The target is a HicB family antitoxin from a type II toxin-antitoxin system of Chloroflexota, possibly a single domain of the protein. The binder is a nanobody, numbered sequentially along its chain and not by an antibody scheme.

Target sequence: MTRYRLPIEIQFLEEGYYLATSPALPGFLVQAETVEEVLRLAPGVAQRLIEAMREKGVPLPQALQSIEPPFHAELLVPV

Starting nanobody: DVQLVESGGGSVQAGGSLRLSCAASGKTFIINQMGWFRQAPGKEREGVAAGSTRDGRTYYADSVKGRFTVSLDNAENTVYLQMNSLKPEDTALYYCAAAVVATSLYDLGSLYDYWGQGTQVTVSS

Here is the predicted structure of the unmutated complex.
């Protein structure tokens, strides 16, 4: 299984929703009522987009780098 | 979730026009692209046209460019397909689809999360 590093930016929109985008994957968009739901949906949306690009023979963006252990991650921790 | 309801299908003579509508309801704020697919008897379903709800970019299959126009009404959560200069080859069941992503890969059905029931378009000679 190949894993990719997907940096995302999550913004709060005036309409009251959160929007995730990624500089590494154009076309990646996730919008939801909460940050938690955005984070829950994001992996599946990214996976489907990457698979579709491969199916069409579209090269993955160079900024989308595959990674190997050790992995580094950051969490949003509400308190 | 999101529900999609198509309307506007029917029968028309070649050279005629039809306008399809697809109204979305439910959690429509998660939709970033709406598209149209069609399936003729004995053929695989194919992408026809799509529009991004975020930037308004539109995409068309080569077979319909110049004849079909997709448009979006974000206030009513509705996508339209204006079909002009219709040909018998356009006869198919037309589906509306909605995706949580927006992408130029408009014609890959696997990118669409929600589907309508379809509306029949029949073009006679």
């Amino acid at each position: 299984m190949t894993r990719y590093r997907l940096p995302i930016e999550i913004q709060f929109l005036e309409e009251g929703y959160y929007l995730a985008t990624s500089p590494a994957l154009p076309g990646f968009l996730v919008q939801a009522e909460t940050v938690e739901e955005v984070l829950r949906l994001a992996p599946g949306v990214a996976q489907r987009l990457i698979e579709a690009m491969r199916e069409k023979g579209v090269p993955l963006p160079q900024a989308l780098q595959s990674i190997e252990p050790p992995f580094h991650a950051e969490l949003l921790v509400p308190v | 979730d999101v529900q999609l309801v198509e309307s506007g299908g029917g029968s028309v003579q070649a050279g005629g026009s039809l306008r399809l509508s697809c109204a979305a309801s439910g959690k429509t704020f998660i939709i970033n692209q709406m598209g149209w697919f069609r399936q003729a008897p004995g053929k695989e379903r194919e992408g026809v046209a799509a529009g991004s709800t975020r930037d308004g970019r539109t995409y068309y299959a080569d077979s319909v460019k110049g004849r079909f126009t997709v448009s979006l009404d974000n206030a009513e959560n509705t996508v339209y397909l204006q079909m002009n200069s219709l040909k018998p080859e356009d006869t198919a069941l037309y589906y509306c689809a909605a995706a949580v992503v927006a992408t130029s890969l408009y014609d890959l059905g696997s990118l669409y999360d929600y589907w309508g029931q379809g509306t029949q378009v029949t073009v006679s000679s």

The site has a strand side, with target Tyr17, Gln31 and Ala32 and the adjoining loop residues Leu29 and Glu33, and a helical side running from Val45 through Arg48, Leu49, Ala52 and Met53 to Lys56. The nanobody starts with CDR1 and CDR2 on the strand side and CDR3 along the helix. Nothing here has been measured; every structure and every effect on binding is a prediction.

According to the structural model, Phe29Tyr in CDR1 leaves binding about the same. Either ring lies against target Tyr17, Ala32 and Glu33, and the backbone keeps its hydrogen bond to Gln31. The added hydroxyl finds no partner, while binder Leu111 loses its contact with target Arg48. The starting sequence remains the working design.

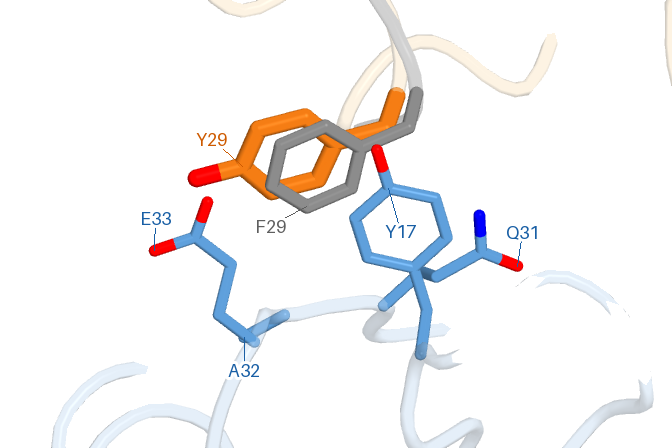
Phe29Tyr beside target Tyr17, Gln31, Ala32 and Glu33, with the old side chain gray, the new one orange and the target's residues blue. Throughout, dashed lines are the polar contacts of just the one model drawn; the discussion ignores those that don't recur across predictions.

If Leu108Thr in CDR3 is tested, it should come out ahead of the working design. Leucine rests on target Ala52 and Lys56, and threonine keeps only the lysine. A smaller, more polar residue may suit a spot beside a charged side chain, though the contacts alone do not explain the gain. Thr108 is carried forward.

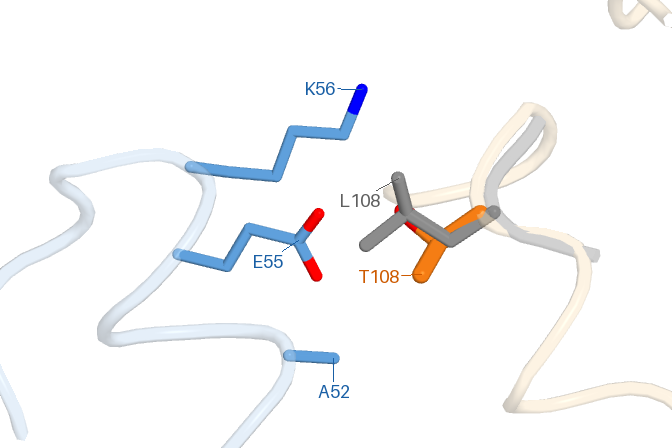
Leu108Thr with target Ala52, Glu55 and Lys56.

In the model, Val100Arg in CDR3 makes the nanobody much stickier toward the target. Valine only grazes target Leu29, whereas arginine reaches the backbone of Gln31 and hydrogen-bonds to it. Binder Lys27 also gains a salt bridge to target Glu33, so the long side chain may help seat CDR1 as well. Arg100 joins the working design.

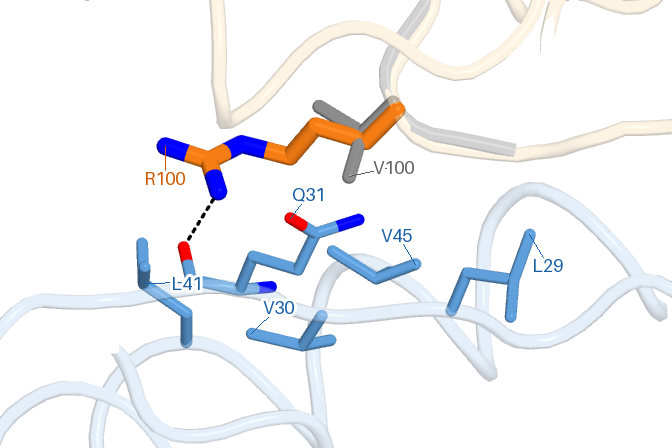
Val100Arg with target Leu29, Val30, Gln31, Leu41 and Val45.

With Asn32Val in CDR1, much of the predicted affinity is lost. Asparagine sits against target Leu29 and hydrogen-bonds to Gln31. Valine has no side-chain donor or acceptor, which may be the problem, but the model cannot place this variant reliably. Asn32 stays.

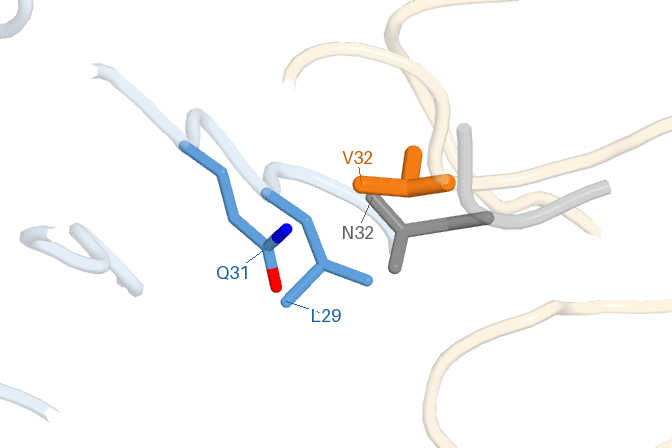
Asn32Val with target Leu29 and Gln31.

The model has Phe29Met in CDR1 decreasing binding sharply. Phenylalanine now covers target Tyr17, Gln31 and Ala32; methionine lies against Tyr17 alone, with a backbone hydrogen bond to Gln31. The nanobody shifts, breaking the Lys27 salt bridge and the bonds from its Asn32 and Arg100 to Gln31. Since tyrosine is tolerated, a flat aromatic ring is probably what matters, and Phe29 is kept.

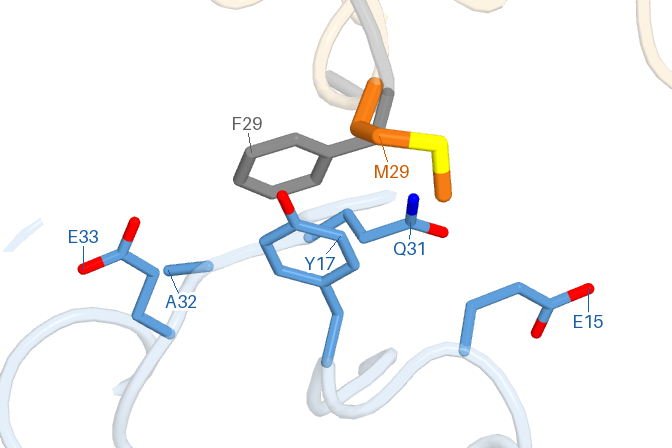
Phe29Met with target Glu15, Tyr17, Gln31, Ala32 and Glu33.

Put to the test, Arg100Thr should fall far behind the working design. Threonine only brushes target Leu29 and Val45, and the bond to the Gln31 backbone disappears along with the Lys27 salt bridge. Like the original valine, it seems too short for the job, so arginine remains.

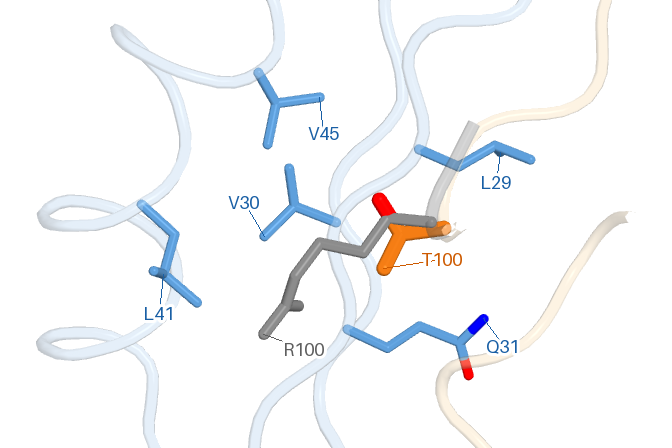
Arg100Thr with target Leu29, Val30, Gln31, Leu41 and Val45.

Val101Phe in CDR3 renders the modelled binder much less sticky. Valine makes light contact with target Gly27, Val45 and Leu49, while phenylalanine presses against Val45, Arg48 and Leu49. Binder Arg54 gains a hydrogen bond to target Gln31, but Arg100 loses its bond to that residue's backbone. The ring may buy its extra contact by disturbing its neighbor, and it is not adopted.

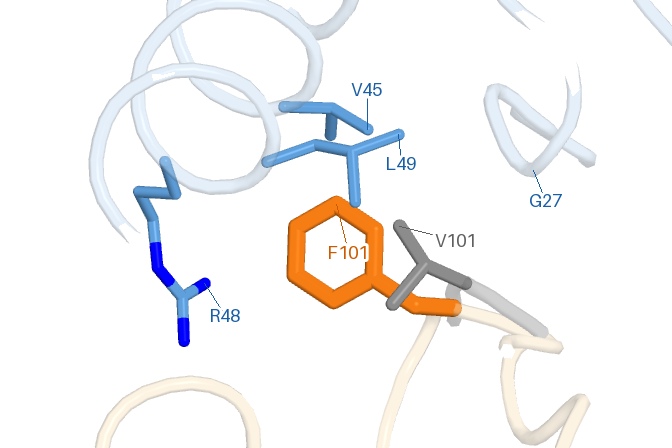
Val101Phe with target Gly27, Val45, Arg48 and Leu49.

As a result of Ile30Pro in CDR1, computed affinity drops steeply. Isoleucine just reaches target Gln31, and proline has no consistent contact. More telling, binder Asn32 and Arg100 lose their hydrogen bonds to Gln31. Proline restricts the backbone and removes its amide hydrogen, so it plausibly distorts the loop. Ile30 is retained.

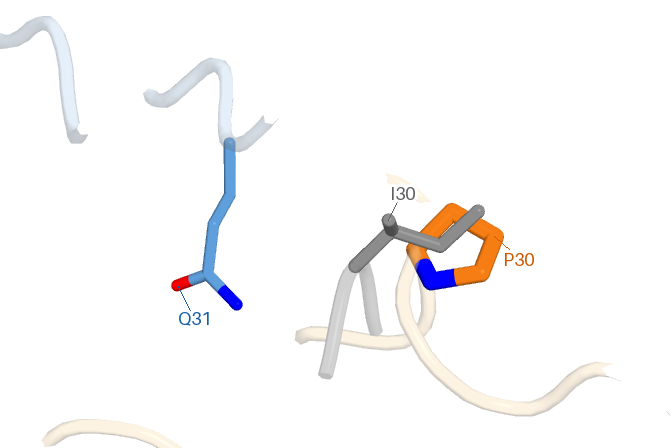
Ile30Pro with target Gln31.

According to the model, Arg54Tyr in CDR2 increases binding. Both side chains lie on target Leu29, so the contacts do not show why. A broad, uncharged ring may simply cover a leucine better than a flexible, charged chain does. Tyr54 enters the working design.

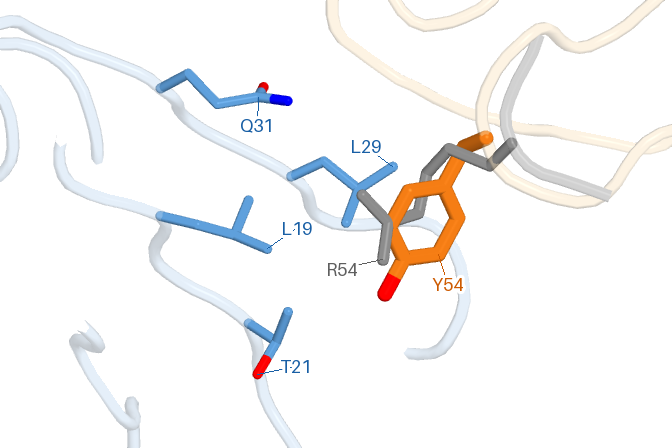
Arg54Tyr with target Leu19, Thr21, Leu29 and Gln31.

If Val101Asn is tested, it is expected to finish far behind. It puts a polar amide where valine skims target Gly27, Val45 and Leu49, and no dependable binding pose emerges. Taken with phenylalanine, this suggests a position that needs something both small and nonpolar. Valine stays.

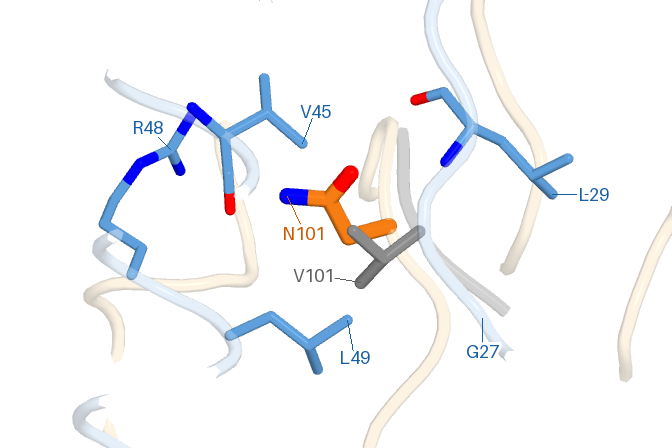
Val101Asn, laid onto the earlier design's pose, with target Gly27, Leu29, Val45, Arg48 and Leu49.

Asp107Pro in CDR3 leaves the nanobody far less sticky in the prediction. The aspartate forms a salt bridge with target Lys56 in the starting design but by now only grazes it, and proline makes no lasting contact. The nanobody moves, and its Lys27 and Arg100 lose their links to Glu33 and Gln31. An altered loop shape seems a likelier cause than the missing charge, and Asp107 is kept.

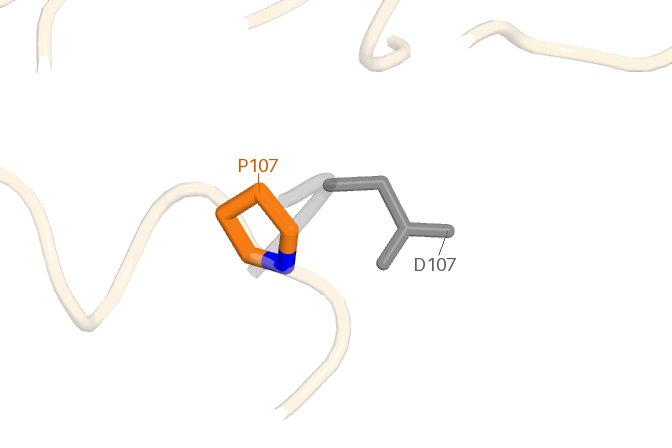
Asp107Pro, with the old binder laid onto the new pose and no target residue near enough to be drawn.

Tyr54Ser brings a large loss of predicted affinity. Tyrosine lies firmly on target Leu29, which serine hardly reaches. Arginine also covers that leucine, so the position appears to need size, with the ring doing best of those tried. Tyr54 remains.

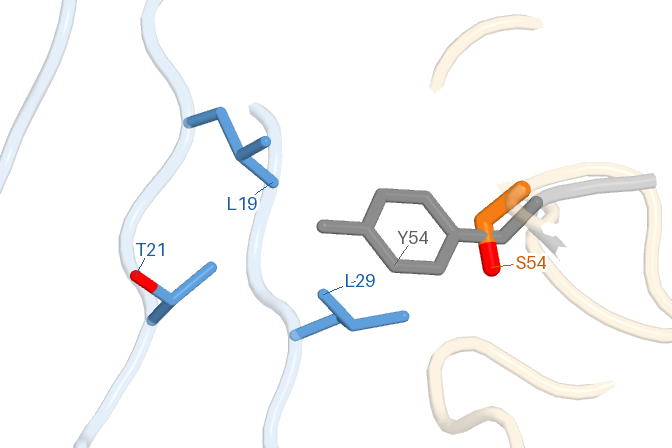
Tyr54Ser with target Leu19, Thr21 and Leu29.

The structural model has Leu111Thr in CDR3 greatly decreasing binding. Leucine nestles among target Arg48, Leu49 and Ala52, while threonine keeps only a faint touch on Ala52. Binder Thr108 settles onto that alanine, but Arg100 leaves the Gln31 backbone and ends up near the like charge of Arg48. The Lys27 salt bridge and the contact of Phe29 with Gln31 go too. Leu111 seems to steady the whole interface and is retained.

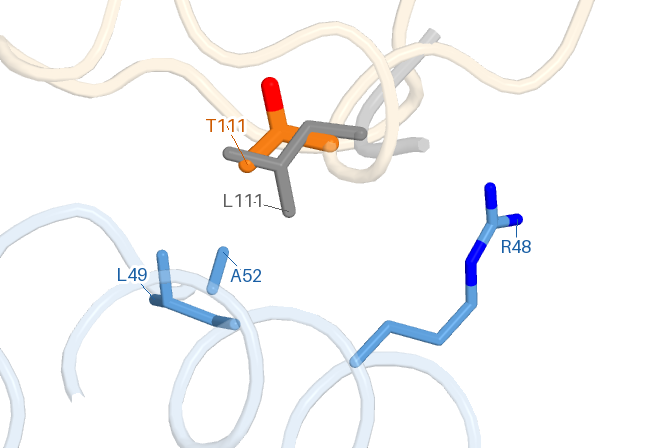
Leu111Thr with target Arg48, Leu49 and Ala52.

In a test, Arg100Lys should trail the working design, plainly though less severely than threonine at this position. Lysine misses the Gln31 backbone and sits close to positively charged target Arg48, and the Lys27 salt bridge is lost. Charge alone is apparently not enough; arginine's reach and guanidinium group seem to count. Arg100 stays.

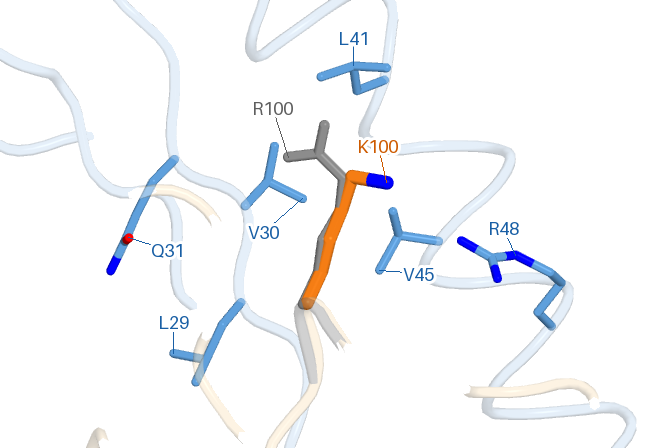
Arg100Lys with target Leu29, Val30, Gln31, Leu41, Val45 and Arg48.

In the model, Thr103Lys in CDR3 makes the binder much less sticky. Threonine sits lightly against target Leu49, and with lysine the complex cannot be placed with confidence. A long cationic chain may be unwelcome beside a leucine on a helix already carrying Arg48 and Lys56. The threonine is kept.

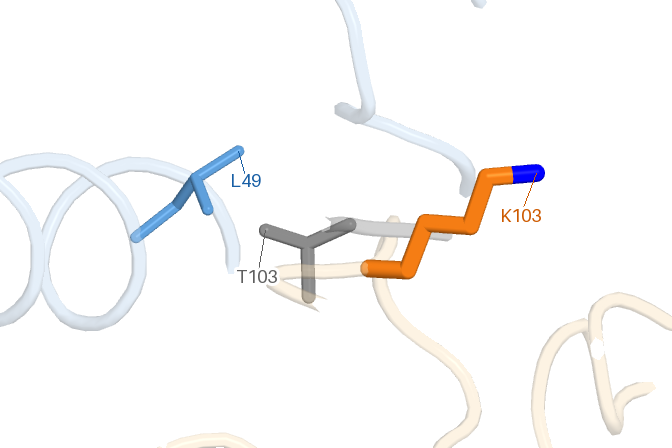
Thr103Lys, laid onto the earlier design's pose, with target Leu49.

As a result of Thr108Gly, much of the expected affinity is lost. Threonine at this stage only skims target Ala52 and Lys56, yet the glycine variant has no reliable pose. Those slight contacts hardly explain the drop, and glycine may make CDR3 too flexible. Thr108 remains.

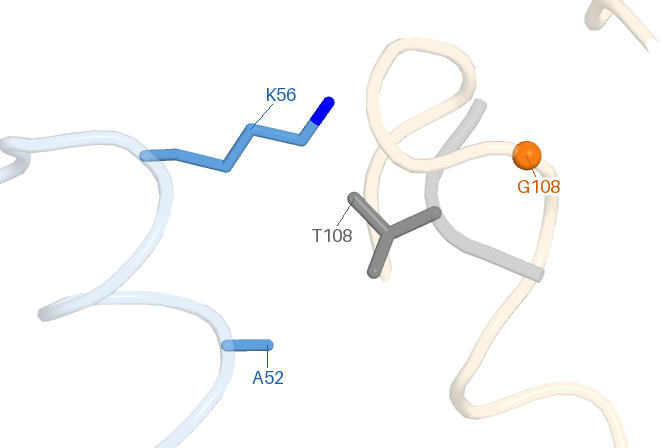
Thr108Gly, laid onto the earlier design's pose, with target Ala52 and Lys56.

The best design overall is Arg54Tyr + Val100Arg + Leu108Thr. It is predicted to bind far better than the starting nanobody, with a confidently modelled interface.

Final nanobody: DVQLVESGGGSVQAGGSLRLSCAASGKTFIINQMGWFRQAPGKEREGVAAGSTYDGRTYYADSVKGRFTVSLDNAENTVYLQMNSLKPEDTALYYCAAARVATSLYDTGSLYDYWGQGTQVTVSS

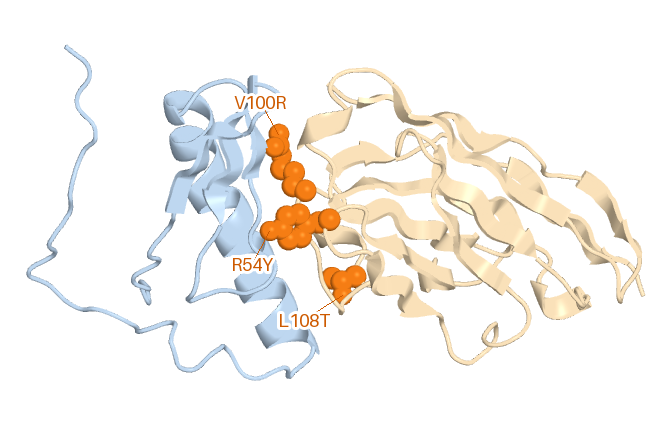
The whole final complex, with the target pale blue, the binder pale orange and the side chains that differ from the start as orange spheres.

On the strand side, the predictions favor an aromatic ring at binder position 29 against target Tyr17 and Ala32, and a large side chain at 54, preferably tyrosine, over target Leu29. Target Gln31 is the polar focus, best met by binder Asn32 and by Arg100 at its backbone, with binder Lys27 pairing with target Glu33 nearby.

On the helical side, they favor leucine at binder 111 against target Arg48, Leu49 and Ala52, a small nonpolar residue at 101, and threonine at 103 and 108. Binder Leu105 on target Ala52, Met53 and Lys56, the Asp113 salt bridge to Arg48, and the backbone bond from Ala102 to target Gly27 also belong to the modelled interface, though none of these positions is varied.

The predictions argue against proline at 30 or 107, glycine at 108, lysine at 100 or 103, valine at 32, methionine at 29, a bulky or polar residue at 101, and short side chains at 54, 100 or 111. Even residues that scarcely touch the target deserve care, since they may hold the loops in the shape the main contacts need.